Reworking a nanobody against a phosphohexomutase domain

The target is the alpha-D-phosphohexomutase alpha/beta/alpha domain-containing protein from a Marinimicrobia bacterium, possibly one domain of it.

Target sequence: MLIRSISGVRGLVKTDLLPKTCAAYAAGVHAMPPDGVIMIGRDSRPSGEQLSDAMVEILLNYGRDVISLGIVPTPRVQFMVERTDAVAGVVITASHNPIEWNGLKFIRGDGTFFPI

Starting nanobody, numbered straight along the chain: QVQLQESGGGLVQPGGSLRLSCTASESFDGIVYIGWYRQISGKERELVARIYNEGGTPDYSDSVKGRFTITRDNTKNTVYLQMNSLKRGDTAVYYCNARVLRDLRYRYIWGQGTQVTVSS

Predicted structure:
Amino acid sequence: MLIRSISGVRGLVKTDLLPKTCAAYAAGVHAMPPDGVIMIGRDSRPSGEQLSDAMVEILLNYGRDVISLGIVPTPRVQFMVERTDAVAGVVITASHNPIEWNGLKFIRGDGTFFPI
Amino acid sequence: QVQLQESGGGLVQPGGSLRLSCTASESFDGIVYIGWYRQISGKERELVARIYNEGGTPDYSDSVKGRFTITRDNTKNTVYLQMNSLKRGDTAVYYCNARVLRDLRYRYIWGQGTQVTVSS
Repeated sequence: MLIRSISGVRGLVKTDLLPKTCAAYAAGVHAMPPDGVIMIGRDSRPSGEQLSDAMVEILLNYGRDVISLGIVPTPRVQFMVERTDAVAGVVITASHNPIEWNGLKFIRGDGTFFPI
Repeated sequence: QVQLQESGGGLVQPGGSLRLSCTASESFDGIVYIGWYRQISGKERELVARIYNEGGTPDYSDSVKGRFTITRDNTKNTVYLQMNSLKRGDTAVYYCNARVLRDLRYRYIWGQGTQVTVSS
């Protein structure tokens, strides 16, 4: 039920993209970039707050500081990661999918998406 | 920088009680929540309980719900964990933990840990 693409993953928030599901993706976001701050942004979907809180908690447990940009467009997160000393980014968004969906997009330190 | 100091750990028999304290070196400005994690030998740290600076119902892990109570005394910058009906499985190092938000940056702060041993 998770749909994978070049830009990230998407799924149903009640069954597939749960806070618990975030653990494996948070481990990847922690393991791939060098040491440094990770940025998180999200769209305005109601489920985004819970998923954002879960991602932040997991990254903090790995010893990462996290900058939360709140509700911002995906390009703003890409720009901020690229223009600052942040080493990676996560955007919690499902673009045009119905409200029952959400997703995670992963951003390299240079502002580009990285593969799953 | 905020520093956290735990106290109140020790040796107790099954069914007994202990009260842990965690005192912050500064007022809780910027603290999102403060609480307790524990590390059972051979396992990763796990949440025990946390209380939010903004109030509301504290969070408890299922394994301690009904037995442990977290409270806060803002006048002393102190959080307490009352642990009742202790079981051998509660033996662990208990860490005070705070999530802090400043300048859009989340950070964890950890205490040094206090040992709780439940043994007959």

Structures and outcomes here are all computed, not measured: each verdict on binding rests on how well a modelled interface scores.

1. Our first variant carries R107E, in CDR3, and we compare it with the incumbent, which for now is the starting design. It comes out far behind in the prediction, so the incumbent stays. In the incumbent, R107 lies against the target's D65. With E107, the model no longer places the binder confidently, so there are no new contacts to read. A likely reason is charge: arginine suits an acidic neighbor, while glutamate sets negative against negative.

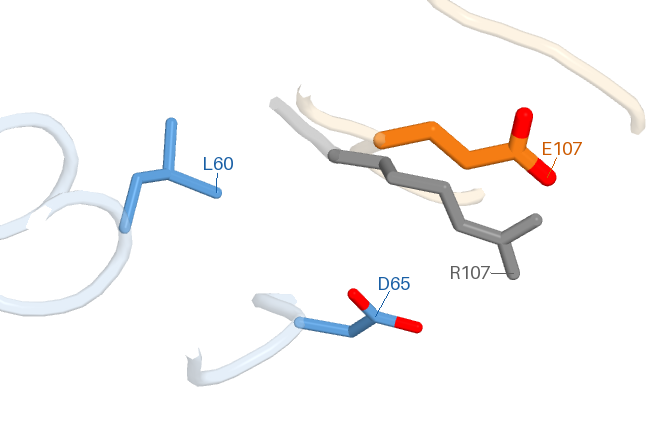
Close-up of R107E laid onto the earlier design's pose, with the old side chain gray, the new one orange, and target residues L60 and D65 blue. Here and below, any dashes link polar atoms that lie close in one sampled model; the text follows the consensus of the predictions, so the two can differ.

2. Next door in CDR3, the edit is Y106I. Predicted affinity is much lower, and the incumbent holds. Y106 covers the target's V56, L60, V66 and S68, and its backbone hydrogen-bonds with the backbone of V66. The variant has no reliable modelled pose, so we can't say which contacts survive. Perhaps isoleucine falls short because it is greasy but has no polar group to offer beside S68.

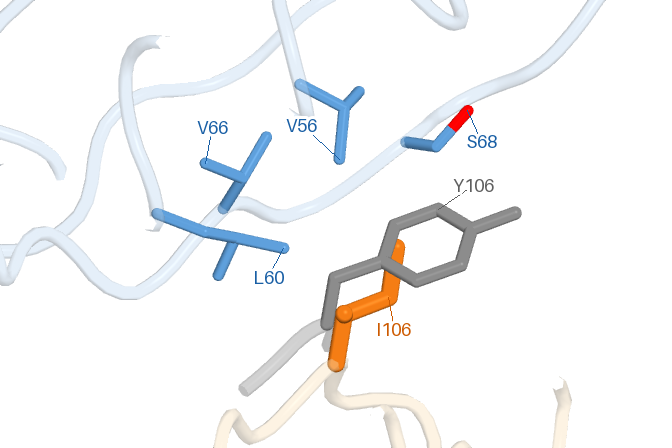
Close-up of Y106I laid onto the earlier design's pose, with target residues V56, L60, V66 and S68.

3. Now Y108I, also in CDR3. This edit is predicted to weaken binding, plainly though not as drastically as the two before, and it is not carried forward. Y108 rests on the target's L60 and N61; for I108 the model offers no trustworthy placement. The inference is that a flat aromatic ring covers this spot better than a branched aliphatic chain.

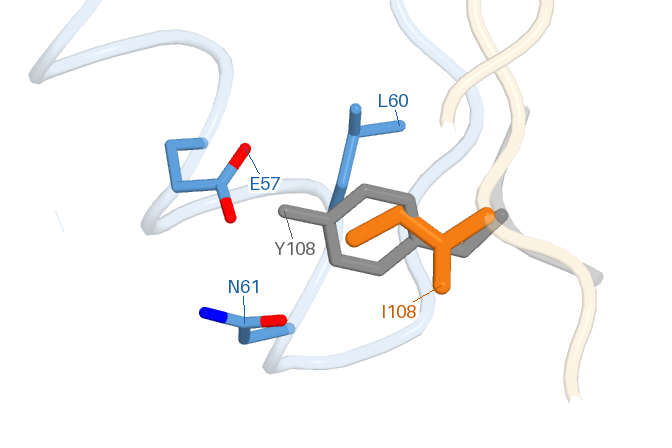
Close-up of Y108I, with target residues E57, L60 and N61.

4. Here two edits arrive together: D29F in CDR1 and Y108F in CDR3. The pair comes out ahead in the prediction and becomes the new incumbent. Residue 29 has no steady contact with the target before or after. F108 keeps the ring against L60 and N61, so the tyrosine's hydroxyl seems dispensable there. Elsewhere, the binder's Y33 now hydrogen-bonds to and lies against the target's E57, and R99 forms a salt bridge with E57. We can't tell which edit deserves the credit.

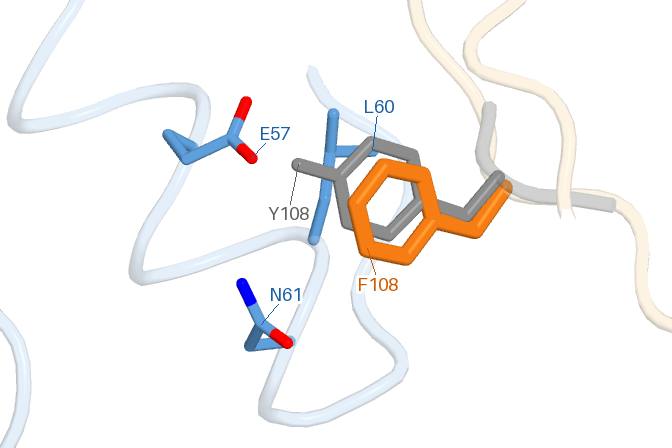
Close-up of Y108F, with target residues E57, L60 and N61.

5. Two CDR3 edits again, L104D and R107G. Together they are predicted to weaken binding severely, and the incumbent remains. Before the change, the backbone of L104 hydrogen-bonds with the backbone of the target's S68, and R107 makes a salt bridge with D65. Afterward, neither residue has a dependable modelled position. Glycine has no charge to offer D65, which probably hurts, but the share owed to L104D stays unknown.

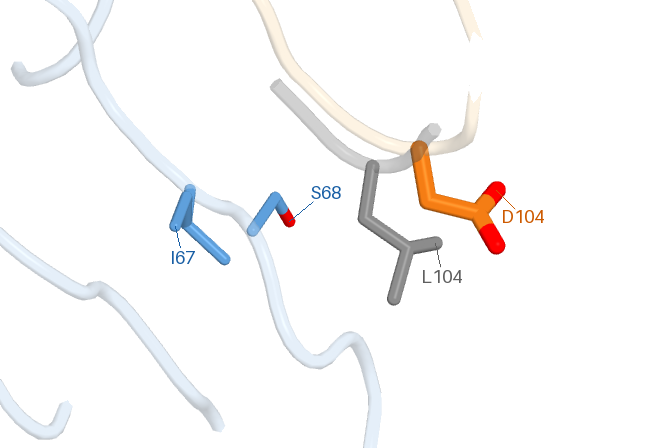
Close-up of L104D laid onto the earlier design's pose, with target residues I67 and S68.

6. This variant joins Y33H in CDR1 to Y106I in CDR3. Predicted affinity drops a long way, and the incumbent is kept. Y33 has been touching and hydrogen-bonding E57, while Y106 covers V56, L60 and S68. The model commits to no pose for the variant. Since Y106I also does badly alone, on the starting design, it may account for much of the loss; what Y33H does by itself is untested.

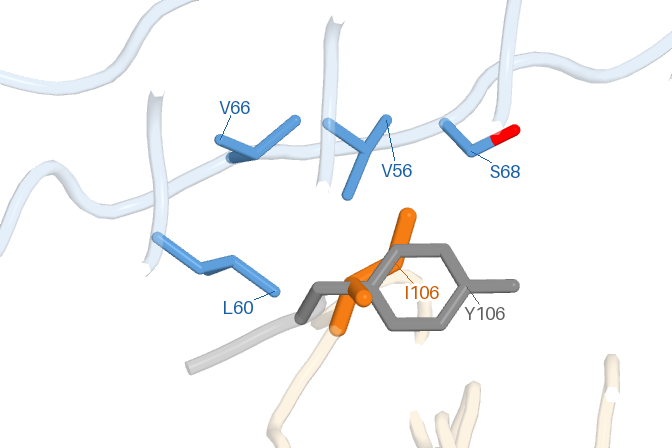
Close-up of Y106I, with target residues V56, L60, V66 and S68.

7. V100T and Y106E, both in CDR3, come next. The prediction puts this variant level with the incumbent, which therefore stays. Residue 100 has no steady contact in either version. E106 still lies on V56 and L60, keeps the backbone hydrogen bond with V66, and gains a hydrogen bond to S68. Against that, Y33 no longer rests on E57, and R105 loses its contact with I67. A polar side chain can evidently be modelled at 106, with gains and losses that may roughly cancel.

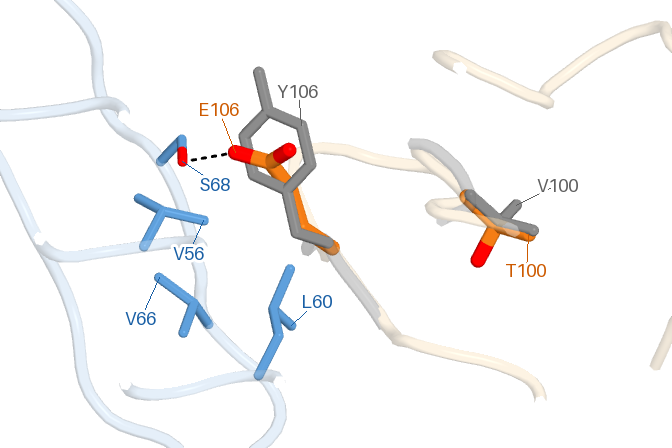
Close-up of Y106E and V100T, with target residues V56, L60, V66 and S68.

8. At the same CDR3 position, the edit is Y106K. It falls far behind in the prediction and is dropped. The incumbent's Y106 contacts V56, L60 and S68 and pairs with V66 through its backbone; K106 gets no confident placement. Lysine is polar, as glutamate is, so polarity alone isn't enough here. Its positive charge may be part of the trouble, but the contacts don't settle it.

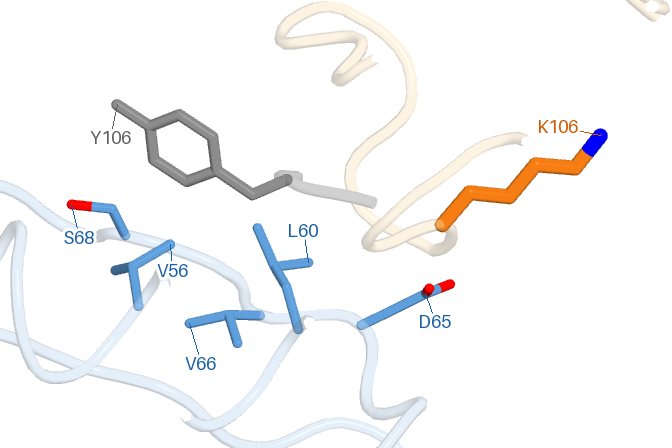
Close-up of Y106K laid onto the earlier design's pose, with target residues V56, L60, D65, V66 and S68.

9. Back in CDR1, we try Y33I. The edit is predicted to weaken binding, by a clear margin, so the incumbent survives. Y33 hydrogen-bonds to E57 and lies against it, whereas I33 has no steady contact with the target. R107 also trades its salt bridge with D65 for simple packing. The direct loss makes sense: isoleucine's side chain cannot hydrogen-bond to an acid.

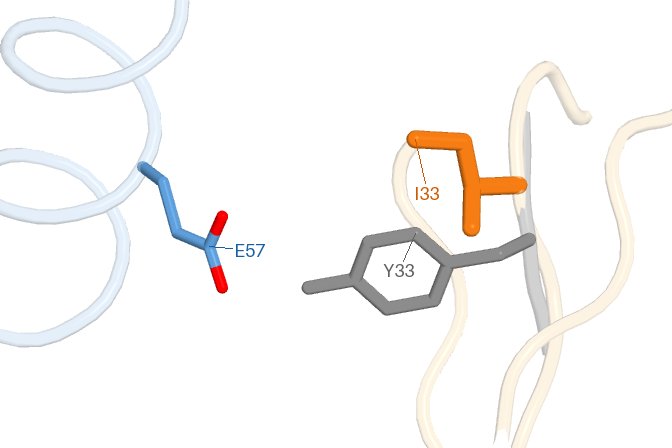
Close-up of Y33I, with target residue E57.

10. P58K sits in CDR2. Predicted affinity is higher, and the variant takes over as incumbent. Yet neither P58 nor K58 has a steady contact with the target, and no other contact changes. One could suppose that an added positive charge helps near a surface bearing D53, E57 and D65, but the contacts themselves don't explain the gain.

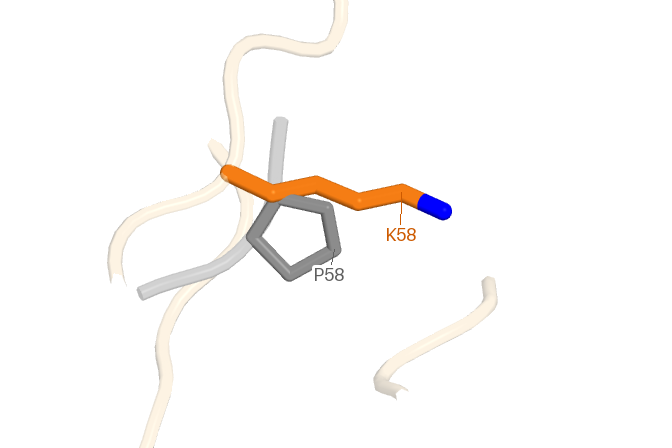
Close-up of P58K, with no target residue close enough to be drawn.

11. The next variant pairs R50Y in CDR2 with F108Y in CDR3. It comes out far behind in the prediction, leaving the incumbent in place. R50 forms a salt bridge with E57, and F108 rests on L60 and N61; the variant has no pose we can trust for either. Y108 was already present in the starting design, with a confident pose, so losing arginine's charge opposite E57 is the likelier culprit. The two edits are never separated, though.

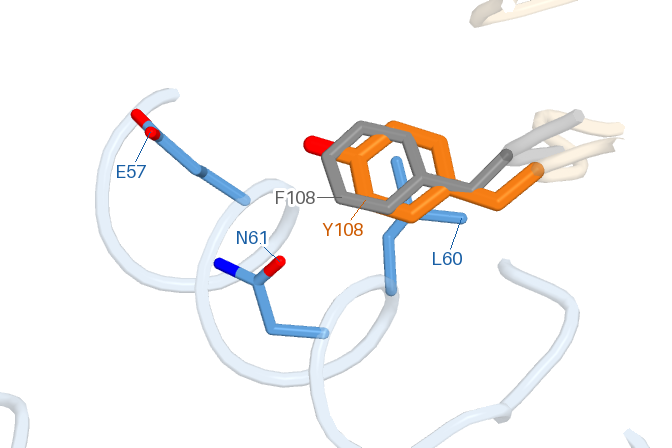
Close-up of F108Y, with target residues E57, L60 and N61.

12. In CDR1, the edit is Y33R. It is predicted to weaken binding greatly, and the incumbent stands. That may surprise us, because R33 forms salt bridges with both D53 and E57. R50 also gains one with D53, and Y52 reaches E49 and Q50. But R107 loses its salt bridge with D65, and F108 leaves N61. Perhaps another arginine crowds positive charge beside R50 and R99, so that new salt bridges don't repay what is lost.

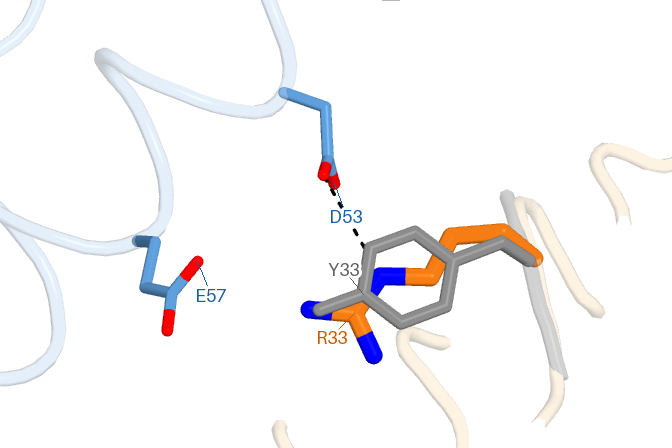
Close-up of Y33R, the old binder laid onto the new pose, with target residues D53 and E57.

13. V100T returns, this time alone in CDR3. Predicted affinity is essentially unchanged, and the incumbent stays. Neither valine nor threonine has a steady contact with the target at this position, so a small swap between side chains of similar size has little to disturb.

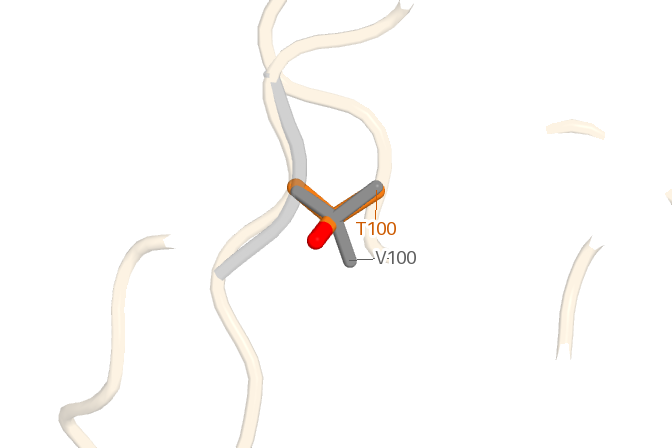
Close-up of V100T, with no target residue close enough to be drawn.

14. Y33D in CDR1 and R99L in CDR3 go in together. The variant trails the incumbent badly in the prediction and goes no further. Y33 has been contacting E57, and R99 has been bridging D53 and E57 while lying on V56 and L60. Neither replacement has a confident modelled position. Both edits remove something suited to an acidic patch, and aspartate adds negative charge to it, but their separate effects are unknown.

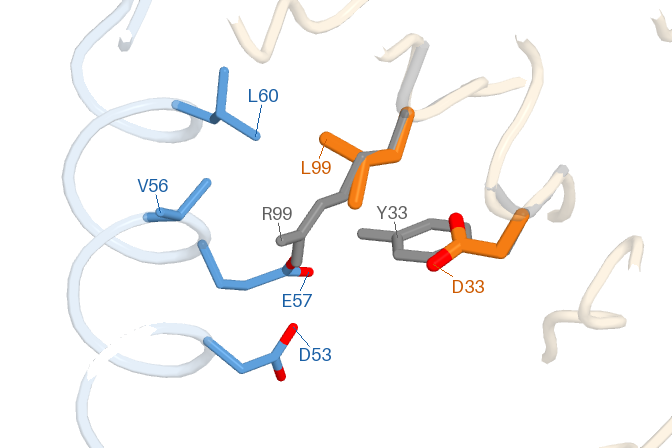
Close-up of R99L and Y33D laid onto the earlier design's pose, with target residues D53, V56, E57 and L60.

15. Y106H is another edit at the middle of CDR3. It is predicted to strengthen binding and becomes the incumbent. H106 stays on V56 and L60 and keeps the backbone hydrogen bond with V66, but loses tyrosine's contact with S68; R99 also comes off V56. On contacts alone we'd not expect a gain. Histidine is smaller than tyrosine yet still aromatic and polar, which may suit the site, but that is only a guess.

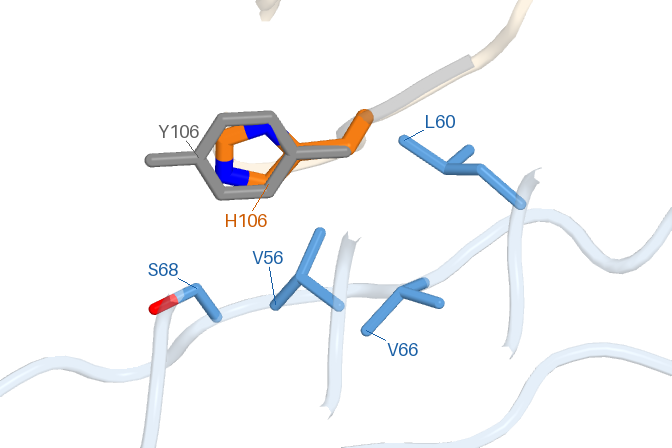
Close-up of Y106H, with target residues V56, L60, V66 and S68.

16. This variant combines Y33A in CDR1 with R107K in CDR3. It comes out clearly behind in the prediction, so the incumbent is retained. A33 loses all steady contact with E57, though the framework's Y37 picks up a hydrogen bond there. K107 still lies against D65 but without the salt bridge. Alanine is too small to replace tyrosine's contacts, a probable cause; how much R107K contributes can't be told.

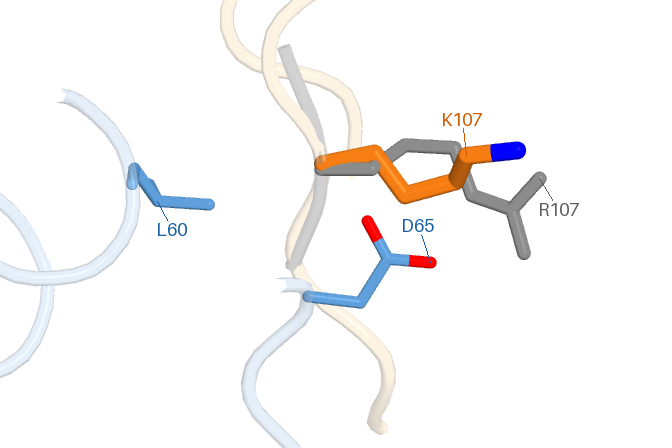
Close-up of R107K, with target residues L60 and D65.

17. R105N, in CDR3, is the edit here. Predicted affinity is far lower, and the incumbent keeps its place. R105 contacts D65 and I67 and forms a salt bridge with D65. N105 holds on to I67 only, while H106 gains a contact with V66. Asparagine is shorter and uncharged, so the lost attraction to D65 is the natural suspect.

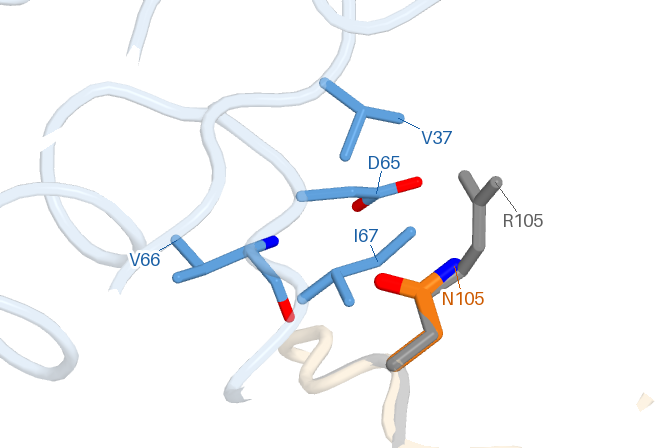
Close-up of R105N, with target residues V37, D65, V66 and I67.

The overall best is therefore the variant from paragraph 15, with D29F, P58K, Y106H and Y108F, predicted to bind far more strongly than the starting design: QVQLQESGGGLVQPGGSLRLSCTASESFFGIVYIGWYRQISGKERELVARIYNEGGTKDYSDSVKGRFTITRDNTKNTVYLQMNSLKRGDTAVYYCNARVLRDLRHRFIWGQGTQVTVSS

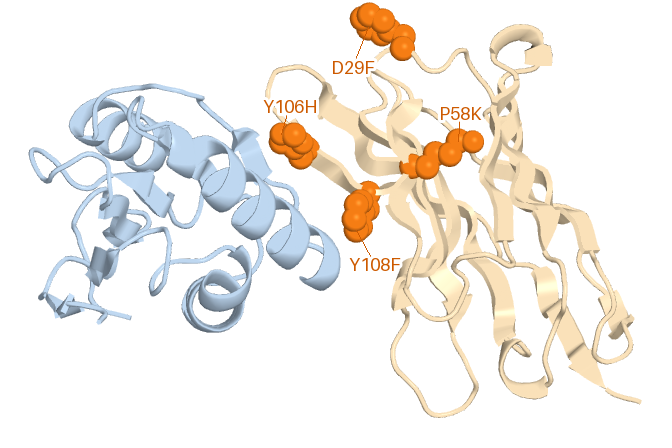
The whole final complex, target pale blue and binder pale orange, with side chains that differ from the start shown as orange spheres.

So what does this target want? The predictions favor arginines facing its acids. R105 and R107 answer D65, and losing the charge at 105 or reversing it at 107 costs dearly. R50 and R99 answer E57, with R99 also reaching D53, but those two were only changed alongside other edits. More positive charge isn't always better, as Y33R shows. Position 33 favors tyrosine beside E57; isoleucine does worse alone, and alanine, histidine and aspartate appear only in losing pairs. Position 108 favors an aromatic ring over L60 and N61, with isoleucine best avoided. Position 106 is choosier: histidine leads, tyrosine works, and glutamate holds level alongside V100T, while isoleucine and lysine are to be avoided. L104 contributes through its backbone, and its one edit was never tested alone. Away from the contacts, V100T changes little, and P58K helps for reasons the model leaves open.